# Side-chain choices in a nanobody against YceD

A tryptophan sits in a loop near the amino terminus of YceD, the large ribosomal RNA subunit accumulation protein from Sphaerotilaceae. Together with neighboring loop residues and several strands, it forms the site for the nanobody (VHH) examined here. Every structure is computed, and every effect reflects a prediction about the interface rather than a measurement.

The target sequence: MKAELNWKPERLDVEAFAKQGARLAGEWPASELTRWVESNLPDQALVPVQWTLTGEWRKSVGAAPEVWLHLDVGAAARLCCQRCLQAFEQQIRFERAFRFVRDEATALELDPEAEEDLLVLSRSFDARELVEDELLLALPIVPMHDDCEPPPIPQGEPEPEQQAEVKPNPFAVLAALRAEPKK

The starting nanobody: QVQLVESGGGMVQPGGSLRLSCAASGFTFSDYGMSWVRRAPGKGPEWVSTIGVKFNFPSYADSVKGRFTISRDNAKNTLYLQMNSLKPEDTALYYCTASEPVSTYYMLDGPTYWGQGTQVTVSS

This is the structural model for those sequences.
Amino acid sequence: MKAELNWKPERLDVEAFAKQGARLAGEWPASELTRWVESNLPDQALVPVQWTLTGEWRKSVGAAPEVWLHLDVGAAARLCCQRCLQAFEQQIRFERAFRFVRDEATALELDPEAEEDLLVLSRSFDARELVEDELLLALPIVPMHDDCEPPPIPQGEPEPEQQAEVKPNPFAVLAALRAEPKK
Amino acid sequence: QVQLVESGGGMVQPGGSLRLSCAASGFTFSDYGMSWVRRAPGKGPEWVSTIGVKFNFPSYADSVKGRFTISRDNAKNTLYLQMNSLKPEDTALYYCTASEPVSTYYMLDGPTYWGQGTQVTVSS
């Protein structure tokens, strides 16, 4: 192909990408996704994260065209099963669609009625950061692999108490900050 | 001297199945992202499916998702496309393509090498 643009997923001109109907696919080594690595058990090397980015210039009769970016992401997470306490591999696969709008004011005007996720156009959009954000959101809050049993309860002891609610663990965040200061 | 040779096309009734093969030579097959692209009569190229170099999550166009399966055998330098539940709109010339990675990604709209294509026709 002779009429190509040199797309860079970490600095993507999303409007141009959508106008071309362009597609990128790739595999990032886990080491390029620091927050992803830190969210996984270190018991095995992580496989690369697979991704496909698709731009869409969505035309409508009587309306301005819409700029869309579609993600198709696949990964394998190393997690601790909360039922049996063993390490296991969790397959993660998801698709997302994002509509990009001209500015923050337009996003605020549309947001109360929009069912789609809205992002503001940038000529240098970091789609790698977006994929990593979406990966972290796709992780189960309570990881459990299939067909496992809880450990036996020792004879004569009470059953473990369950947590009353699921909340982010601020202690884990504080422990991470103390051990590895962030920039 | 690079060659991509497709085979397995043919004529099939709606709901039928075909398996396409693409034999590759003249480059290090295992280093390239591989894709199928199709061209229906009177239309431009349409991306169908991609399988990457090192991971098991192939991607598909929405129009074929759930019906087509891409696979590769690096020992035989061969790319495959299993096509099930074929529809008349799947009628097209199917091309095998190879894309050299640029760092950790490859462009699906500008593959480095193209095959000659194999015809798939779905009609009663």

Numbering runs sequentially along each chain and follows no antibody convention. In the starting model, the binder's CDR3 loop pairs backbone to backbone with the target strand running from Arg23 to Glu27, while binder Tyr105 and Met107 rest against that tryptophan, target Trp7. CDR2 covers a neighboring patch around target Gln50 and Arg93. Each trial is compared with the baseline, the best design up to that point.

Trial 1. With glycine in place of Thr104 in the binder's CDR3, predicted affinity is higher. Threonine touches target Pro29 and makes a backbone hydrogen bond with target Glu27. Glycine gives up the proline contact but keeps the bond, which needs no side chain. Its greater backbone freedom may let the loop settle more comfortably against the strand. Gly104 joins the baseline.

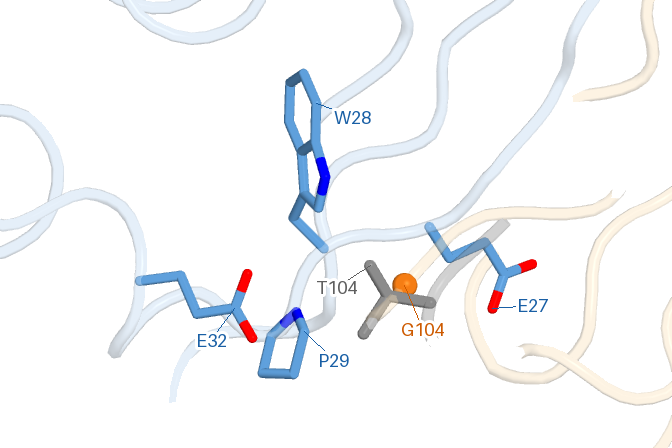
Glycine in place of binder Thr104, with the old side chain in gray, the new residue in orange, and target Glu27, Trp28, Pro29 and Glu32 in blue. Each close-up shows one of several predicted models, with close polar atoms joined by dashes; only those that persist from model to model count as bonds in the text.

Trial 2. Aspartate in place of Thr112, later in CDR3, leaves predicted affinity about the same. Threonine has no consistent contact with the target, whereas aspartate forms a salt bridge with target Lys2, and binder Val102 also meets that lysine. An exposed charge pair may do little more than repay the cost of displacing water and ordering a loop. The baseline keeps threonine.

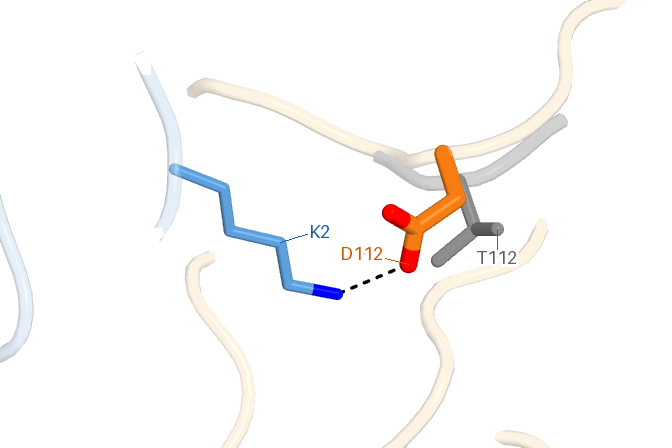
Aspartate in place of binder Thr112 beside target Lys2, with the old binder laid onto the new pose.

Trial 3. Lysine in place of Phe55 in CDR2, together with isoleucine in place of Tyr106 in CDR3, makes predicted affinity far lower. In the baseline, Phe55 lies against target Val47, Gln50, Gly74 and Ala75, while Tyr106 covers target Ala25 and Gly26. The variant cannot be placed reliably on the target, so its contacts are unknown. Both loops lose an aromatic ring, and this trial alone cannot say which loss matters. Neither replacement is kept.

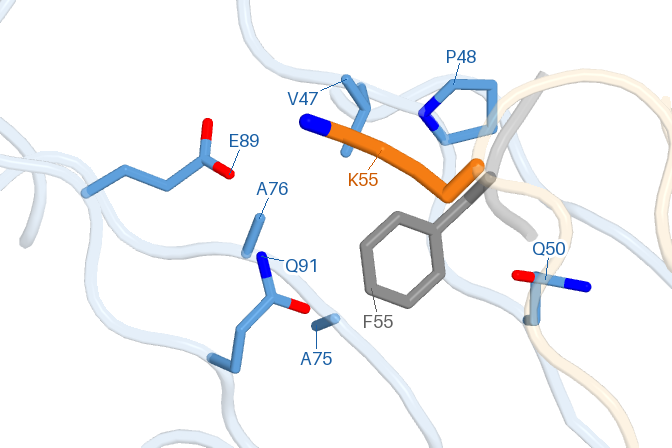
Lysine in place of binder Phe55, laid onto the earlier pose near target residues including Val47, Pro48, Gln50 and Ala75.

Trial 4. Isoleucine in place of binder Tyr106, now alone, also gives far lower predicted affinity. Again the model finds no trustworthy arrangement, so this replacement is damaging even without the lysine. Tyrosine pairs its backbone with target Ala25 and lies over that residue and Gly26. A flat ring plausibly suits this low stretch of strand better than a side chain that branches next to the backbone. Tyr106 stays.

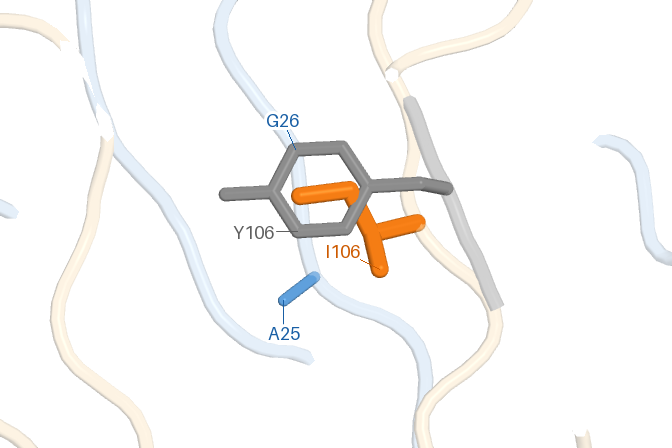
Isoleucine in place of binder Tyr106, with target Ala25 and Gly26.

Trial 5. Alanine in place of Gly52 in CDR2 yields higher predicted affinity. Glycine only grazes target Glu27 and Gln50, and alanine has no lasting target contact. Binder Lys54 also loses its hydrogen bond to target Glu27, and binder Phe55 leaves target Gly74 and Ala75. These contacts do not explain the gain, though the added methyl group might steady the loop. Ala52 is carried forward.

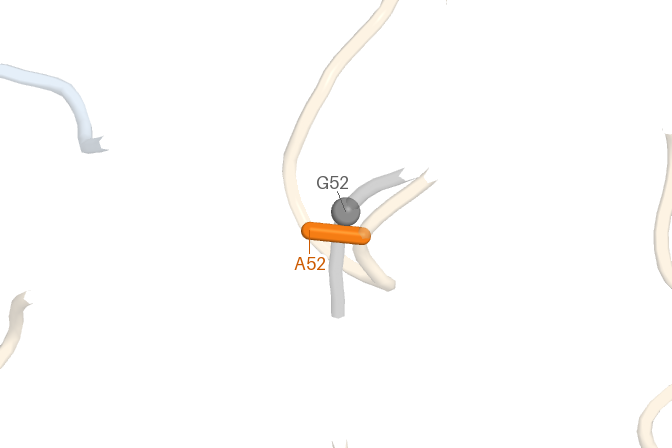
Alanine in place of binder Gly52, with the old binder laid onto the new pose and no target residue near enough to draw.

Trial 6. With alanine in place of Phe57 in CDR2, predicted affinity is much lower. The phenylalanine rests on target Gln50, Gly74 and Arg93 and makes a backbone hydrogen bond to Gln50. Alanine merely brushes Gln50 and Arg93. Those polar residues have hydrocarbon stems that a ring can cover, and a methyl group is probably too small for the job. A new contact between binder Met107 and target Trp7 does not compensate, and Phe57 remains.

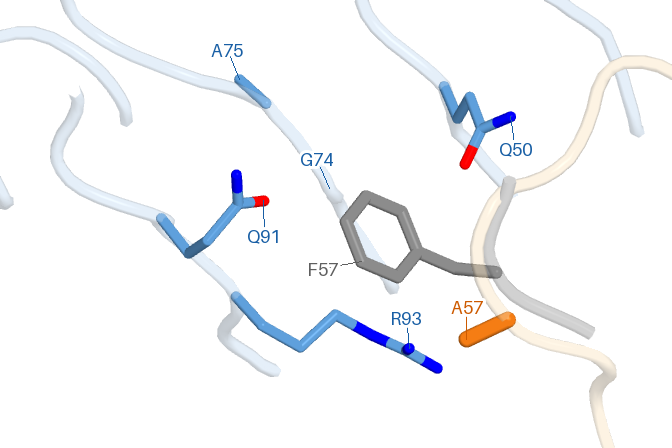
Alanine in place of binder Phe57, among target Gln50, Gly74, Ala75, Gln91 and Arg93.

Trial 7. Leucine in place of Asp109 in CDR3 sends predicted affinity far lower. Aspartate sits against target Ala22. Leucine instead contacts target Arg23 and Ala25 and takes over the backbone hydrogen bond to Arg23 from binder Leu108. This suggests that the loop slips out of its usual alignment with the strand, at a cost that the new hydrophobic contact cannot cover. The baseline is unchanged.

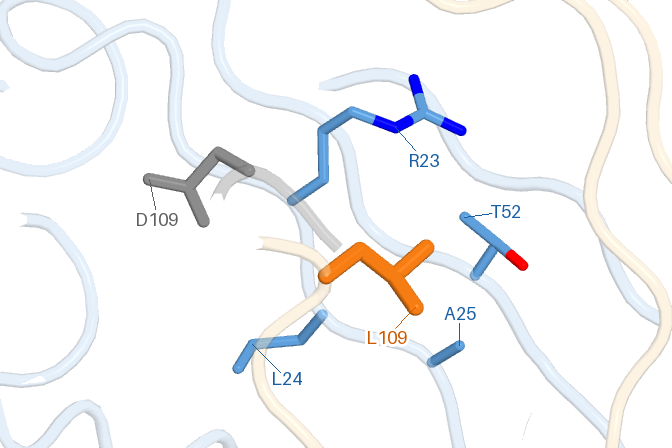
Leucine in place of binder Asp109 near target Arg23, Leu24, Ala25 and Thr52, with the old binder laid onto the new pose.

Trial 8. For glycine in place of binder Phe55, predicted affinity is lower. The ring leans on target Gln50 in this baseline, and glycine hardly reaches it. Nearby, binder Phe57 trades target Arg93 for Ala75 and Gln91, and binder Ser59 gains a hydrogen bond to target Thr52. CDR2 seems to rearrange without recovering what the ring provides. The replacement is dropped.

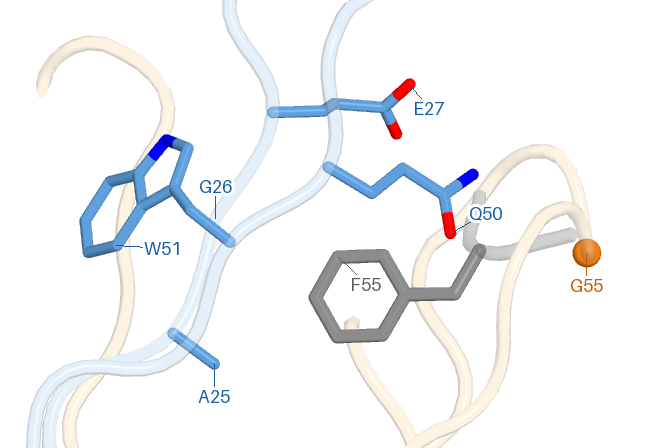
Glycine in place of binder Phe55, with target Ala25, Gly26, Glu27, Gln50 and Trp51.

Trial 9. Phenylalanine in place of binder Tyr106 results in lower predicted affinity. The side chain loses only its hydroxyl, and the backbone bond to target Ala25 survives, although binder Asp109 loses touch with target Ala22. The contacts reveal no partner for the hydroxyl, leaving its value unexplained. The penalty is milder than that of isoleucine on an earlier baseline, which suggests that both ring and hydroxyl contribute. Tyrosine is retained.

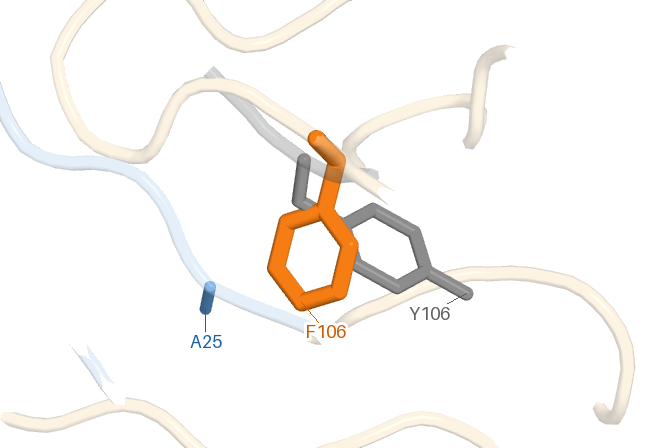
Phenylalanine in place of binder Tyr106 beside target Ala25.

Trial 10. Threonine in place of Pro58 in CDR2 brings higher predicted affinity. Both residues make a backbone hydrogen bond to target Arg93, so the visible changes lie elsewhere. Binder Phe55 reaches target Pro48, binder Tyr105 meets target Trp28, and the backbone bond between binder Gly104 and target Glu27, absent from the preceding baseline, returns. Removing proline's rigid ring may let both loops seat better. Thr58 enters the baseline.

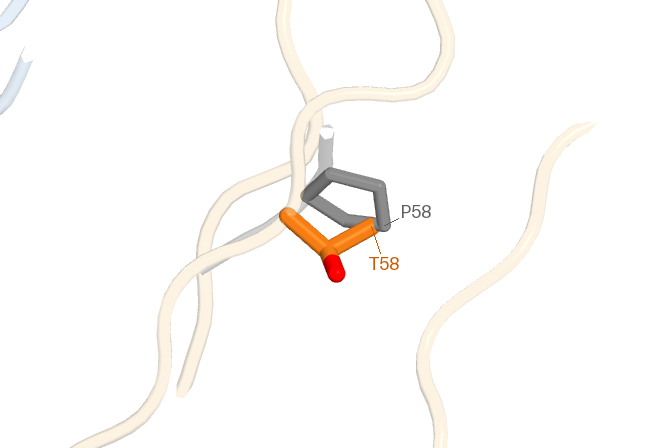
Threonine in place of binder Pro58, with no target residue close enough to draw.

Trial 11. With tyrosine in place of Phe55 and asparagine in place of Tyr105, the binder's predicted affinity is far lower. In the baseline, Phe55 touches target Val47, Pro48 and Gln50. Binder Tyr105 nestles among target Leu5, Pro9, Leu24, Trp28 and Trp51, with hydrogen bonds to Glu10 and Trp28. The variant's placement is too uncertain to describe. Small, polar asparagine would probably fill that hydrophobic pocket poorly, but the two effects are not separated here. Both replacements are set aside.

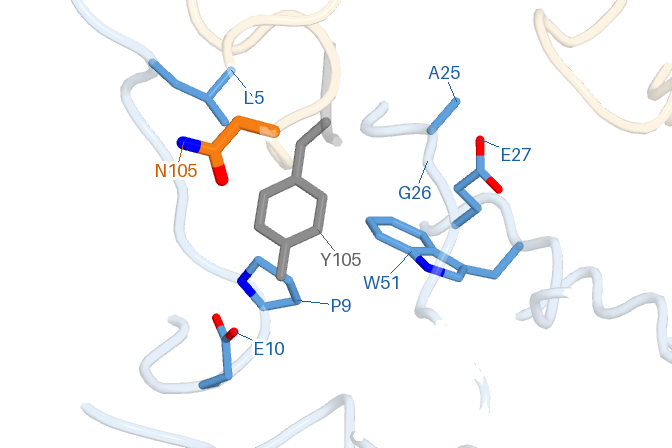
Asparagine in place of binder Tyr105, laid onto the earlier pose near target residues including Leu5, Pro9, Glu10 and Trp51.

Trial 12. Aspartate in place of binder Thr112, on a baseline that now carries Ala52 and Thr58, gives higher predicted affinity. As in trial 2, a position with no regular contact gains a salt bridge to target Lys2, and binder Val102 closes against the lysine. This time binder Glu100 adds a backbone hydrogen bond to it as well. Binder Tyr105 also exchanges its links to target Glu10 and Trp28 for a hydrogen bond to the backbone of target Trp7. The fuller hold on the amino-terminal loop may explain why the same replacement fares differently here. Asp112 is kept.

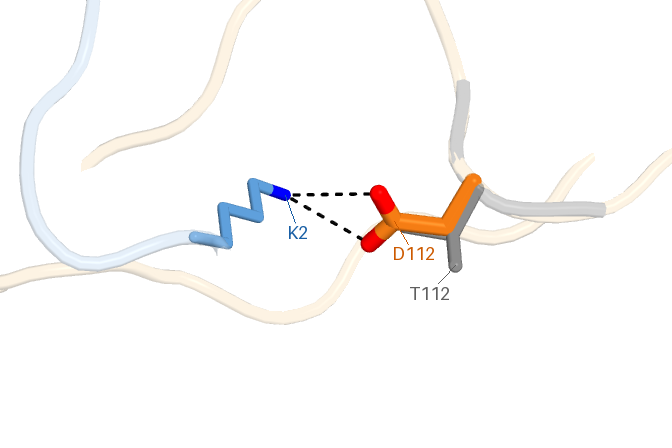
Aspartate in place of binder Thr112, next to target Lys2.

Trial 13. Tyrosine in place of Phe55 in CDR2 comes with glycine in place of Ser103 in CDR3, and predicted affinity is higher. Tyrosine keeps the contacts with target Val47, Pro48 and Gln50, while neither residue at binder position 103 steadily touches the target. Binder Asp109 picks up a contact with target Ala22. These small changes do not clearly explain the gain, and neither replacement can take sole credit. Still, Tyr55 is tolerated here, which points to Asn105 as the likelier problem in trial 11. Tyr55 and Gly103 both pass into the baseline.

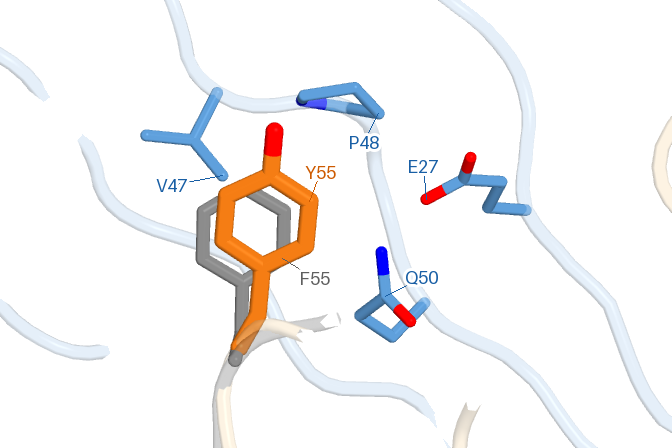
Tyrosine in place of binder Phe55, with target Glu27, Val47, Pro48 and Gln50.

Trial 14. Proline in place of Asp109 and threonine in place of Asp112, both in CDR3, leave predicted affinity much lower. Position 109 loses its contact with target Ala22 and its hydrogen bond to the backbone of target Arg23. Position 112 loses the salt bridge to target Lys2, and binder Val102 parts from that lysine too. Proline has neither a backbone NH nor a polar side chain, so it may suit the strand edge poorly. Its share of the damage is uncertain because the other replacement undoes trial 12. Both aspartates stay.

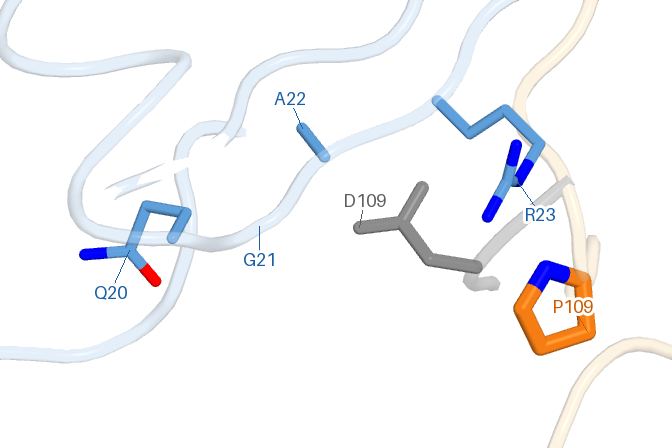
Proline in place of binder Asp109, beside target Gln20, Gly21, Ala22 and Arg23.

Trial 15. When CDR3 carries arginine in place of Tyr105 and threonine in place of Asp112, predicted affinity is far lower. Arginine still touches target Pro9, Leu24 and Trp51, but lacks tyrosine's contact with Leu5 and its bond to the Trp7 backbone. The salt bridge to target Lys2 disappears, and binder Val102, Met107 and Asp109 lose contact with target Lys2, Leu24 and Ala22, respectively. A charge in a largely hydrophobic pocket is probably costly, though that cost cannot be separated from the loss of Asp112. Neither replacement is adopted.

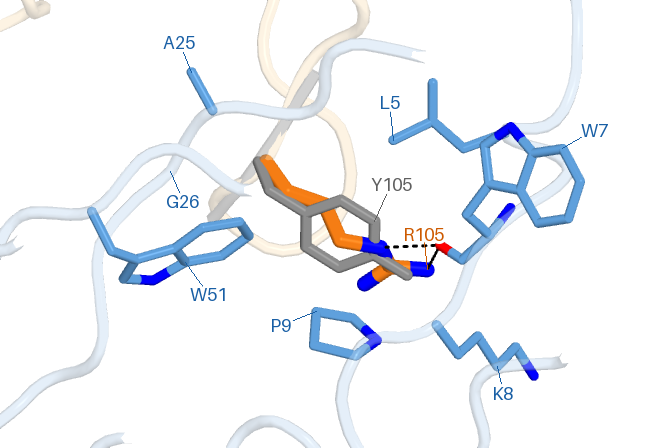
Arginine in place of binder Tyr105, among target residues including Leu5, Trp7, Pro9 and Trp51.

The best design overall is that of trial 13, with far higher predicted affinity than the starting nanobody. It differs from the start by Ala52, Tyr55 and Thr58 in CDR2, and Gly103, Gly104 and Asp112 in CDR3.

Its sequence: QVQLVESGGGMVQPGGSLRLSCAASGFTFSDYGMSWVRRAPGKGPEWVSTIAVKYNFTSYADSVKGRFTISRDNAKNTLYLQMNSLKPEDTALYYCTASEPVGGYYMLDGPDYWGQGTQVTVSS

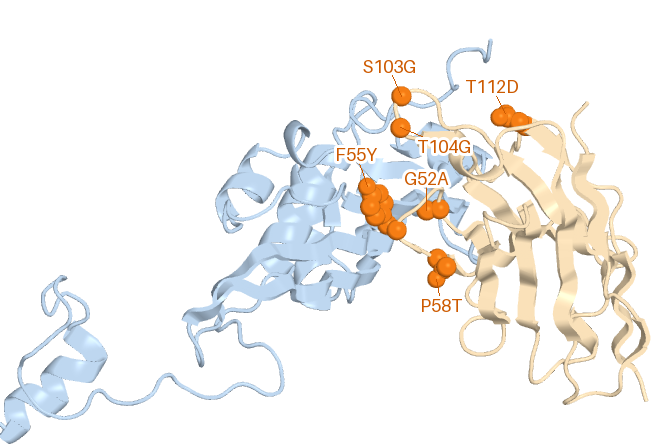
The whole final complex, with the target in pale blue, the binder in pale orange, and the side chains that differ from the start as orange spheres.

Against YceD, the predictions favor a CDR3 that lies along the target strand, with binder Gly104, Tyr106 and Leu108 pairing their backbones with target Glu27, Ala25 and Arg23. Tyrosine is preferred at binder position 106 over both phenylalanine and isoleucine. Binder Tyr105 fills the pocket formed by target Leu5, Pro9, Leu24 and Trp51, while binder Met107 rests on target Trp7. Aspartate suits binder position 109, beside target Ala22 and Arg23, and position 112, where the value of its salt bridge to target Lys2 depends on the rest of the design.

In CDR2, the predictions favor aromatic rings at positions 55 and 57, covering the target surface around Gln50 and Arg93. They also favor alanine at 52 and threonine at 58, which probably act through loop shape. They argue against stripping away either CDR2 ring, putting isoleucine at binder position 106, or putting leucine at 109. On the less certain evidence of paired replacements, they also disfavor proline at 109 and a small polar or positively charged side chain at 105.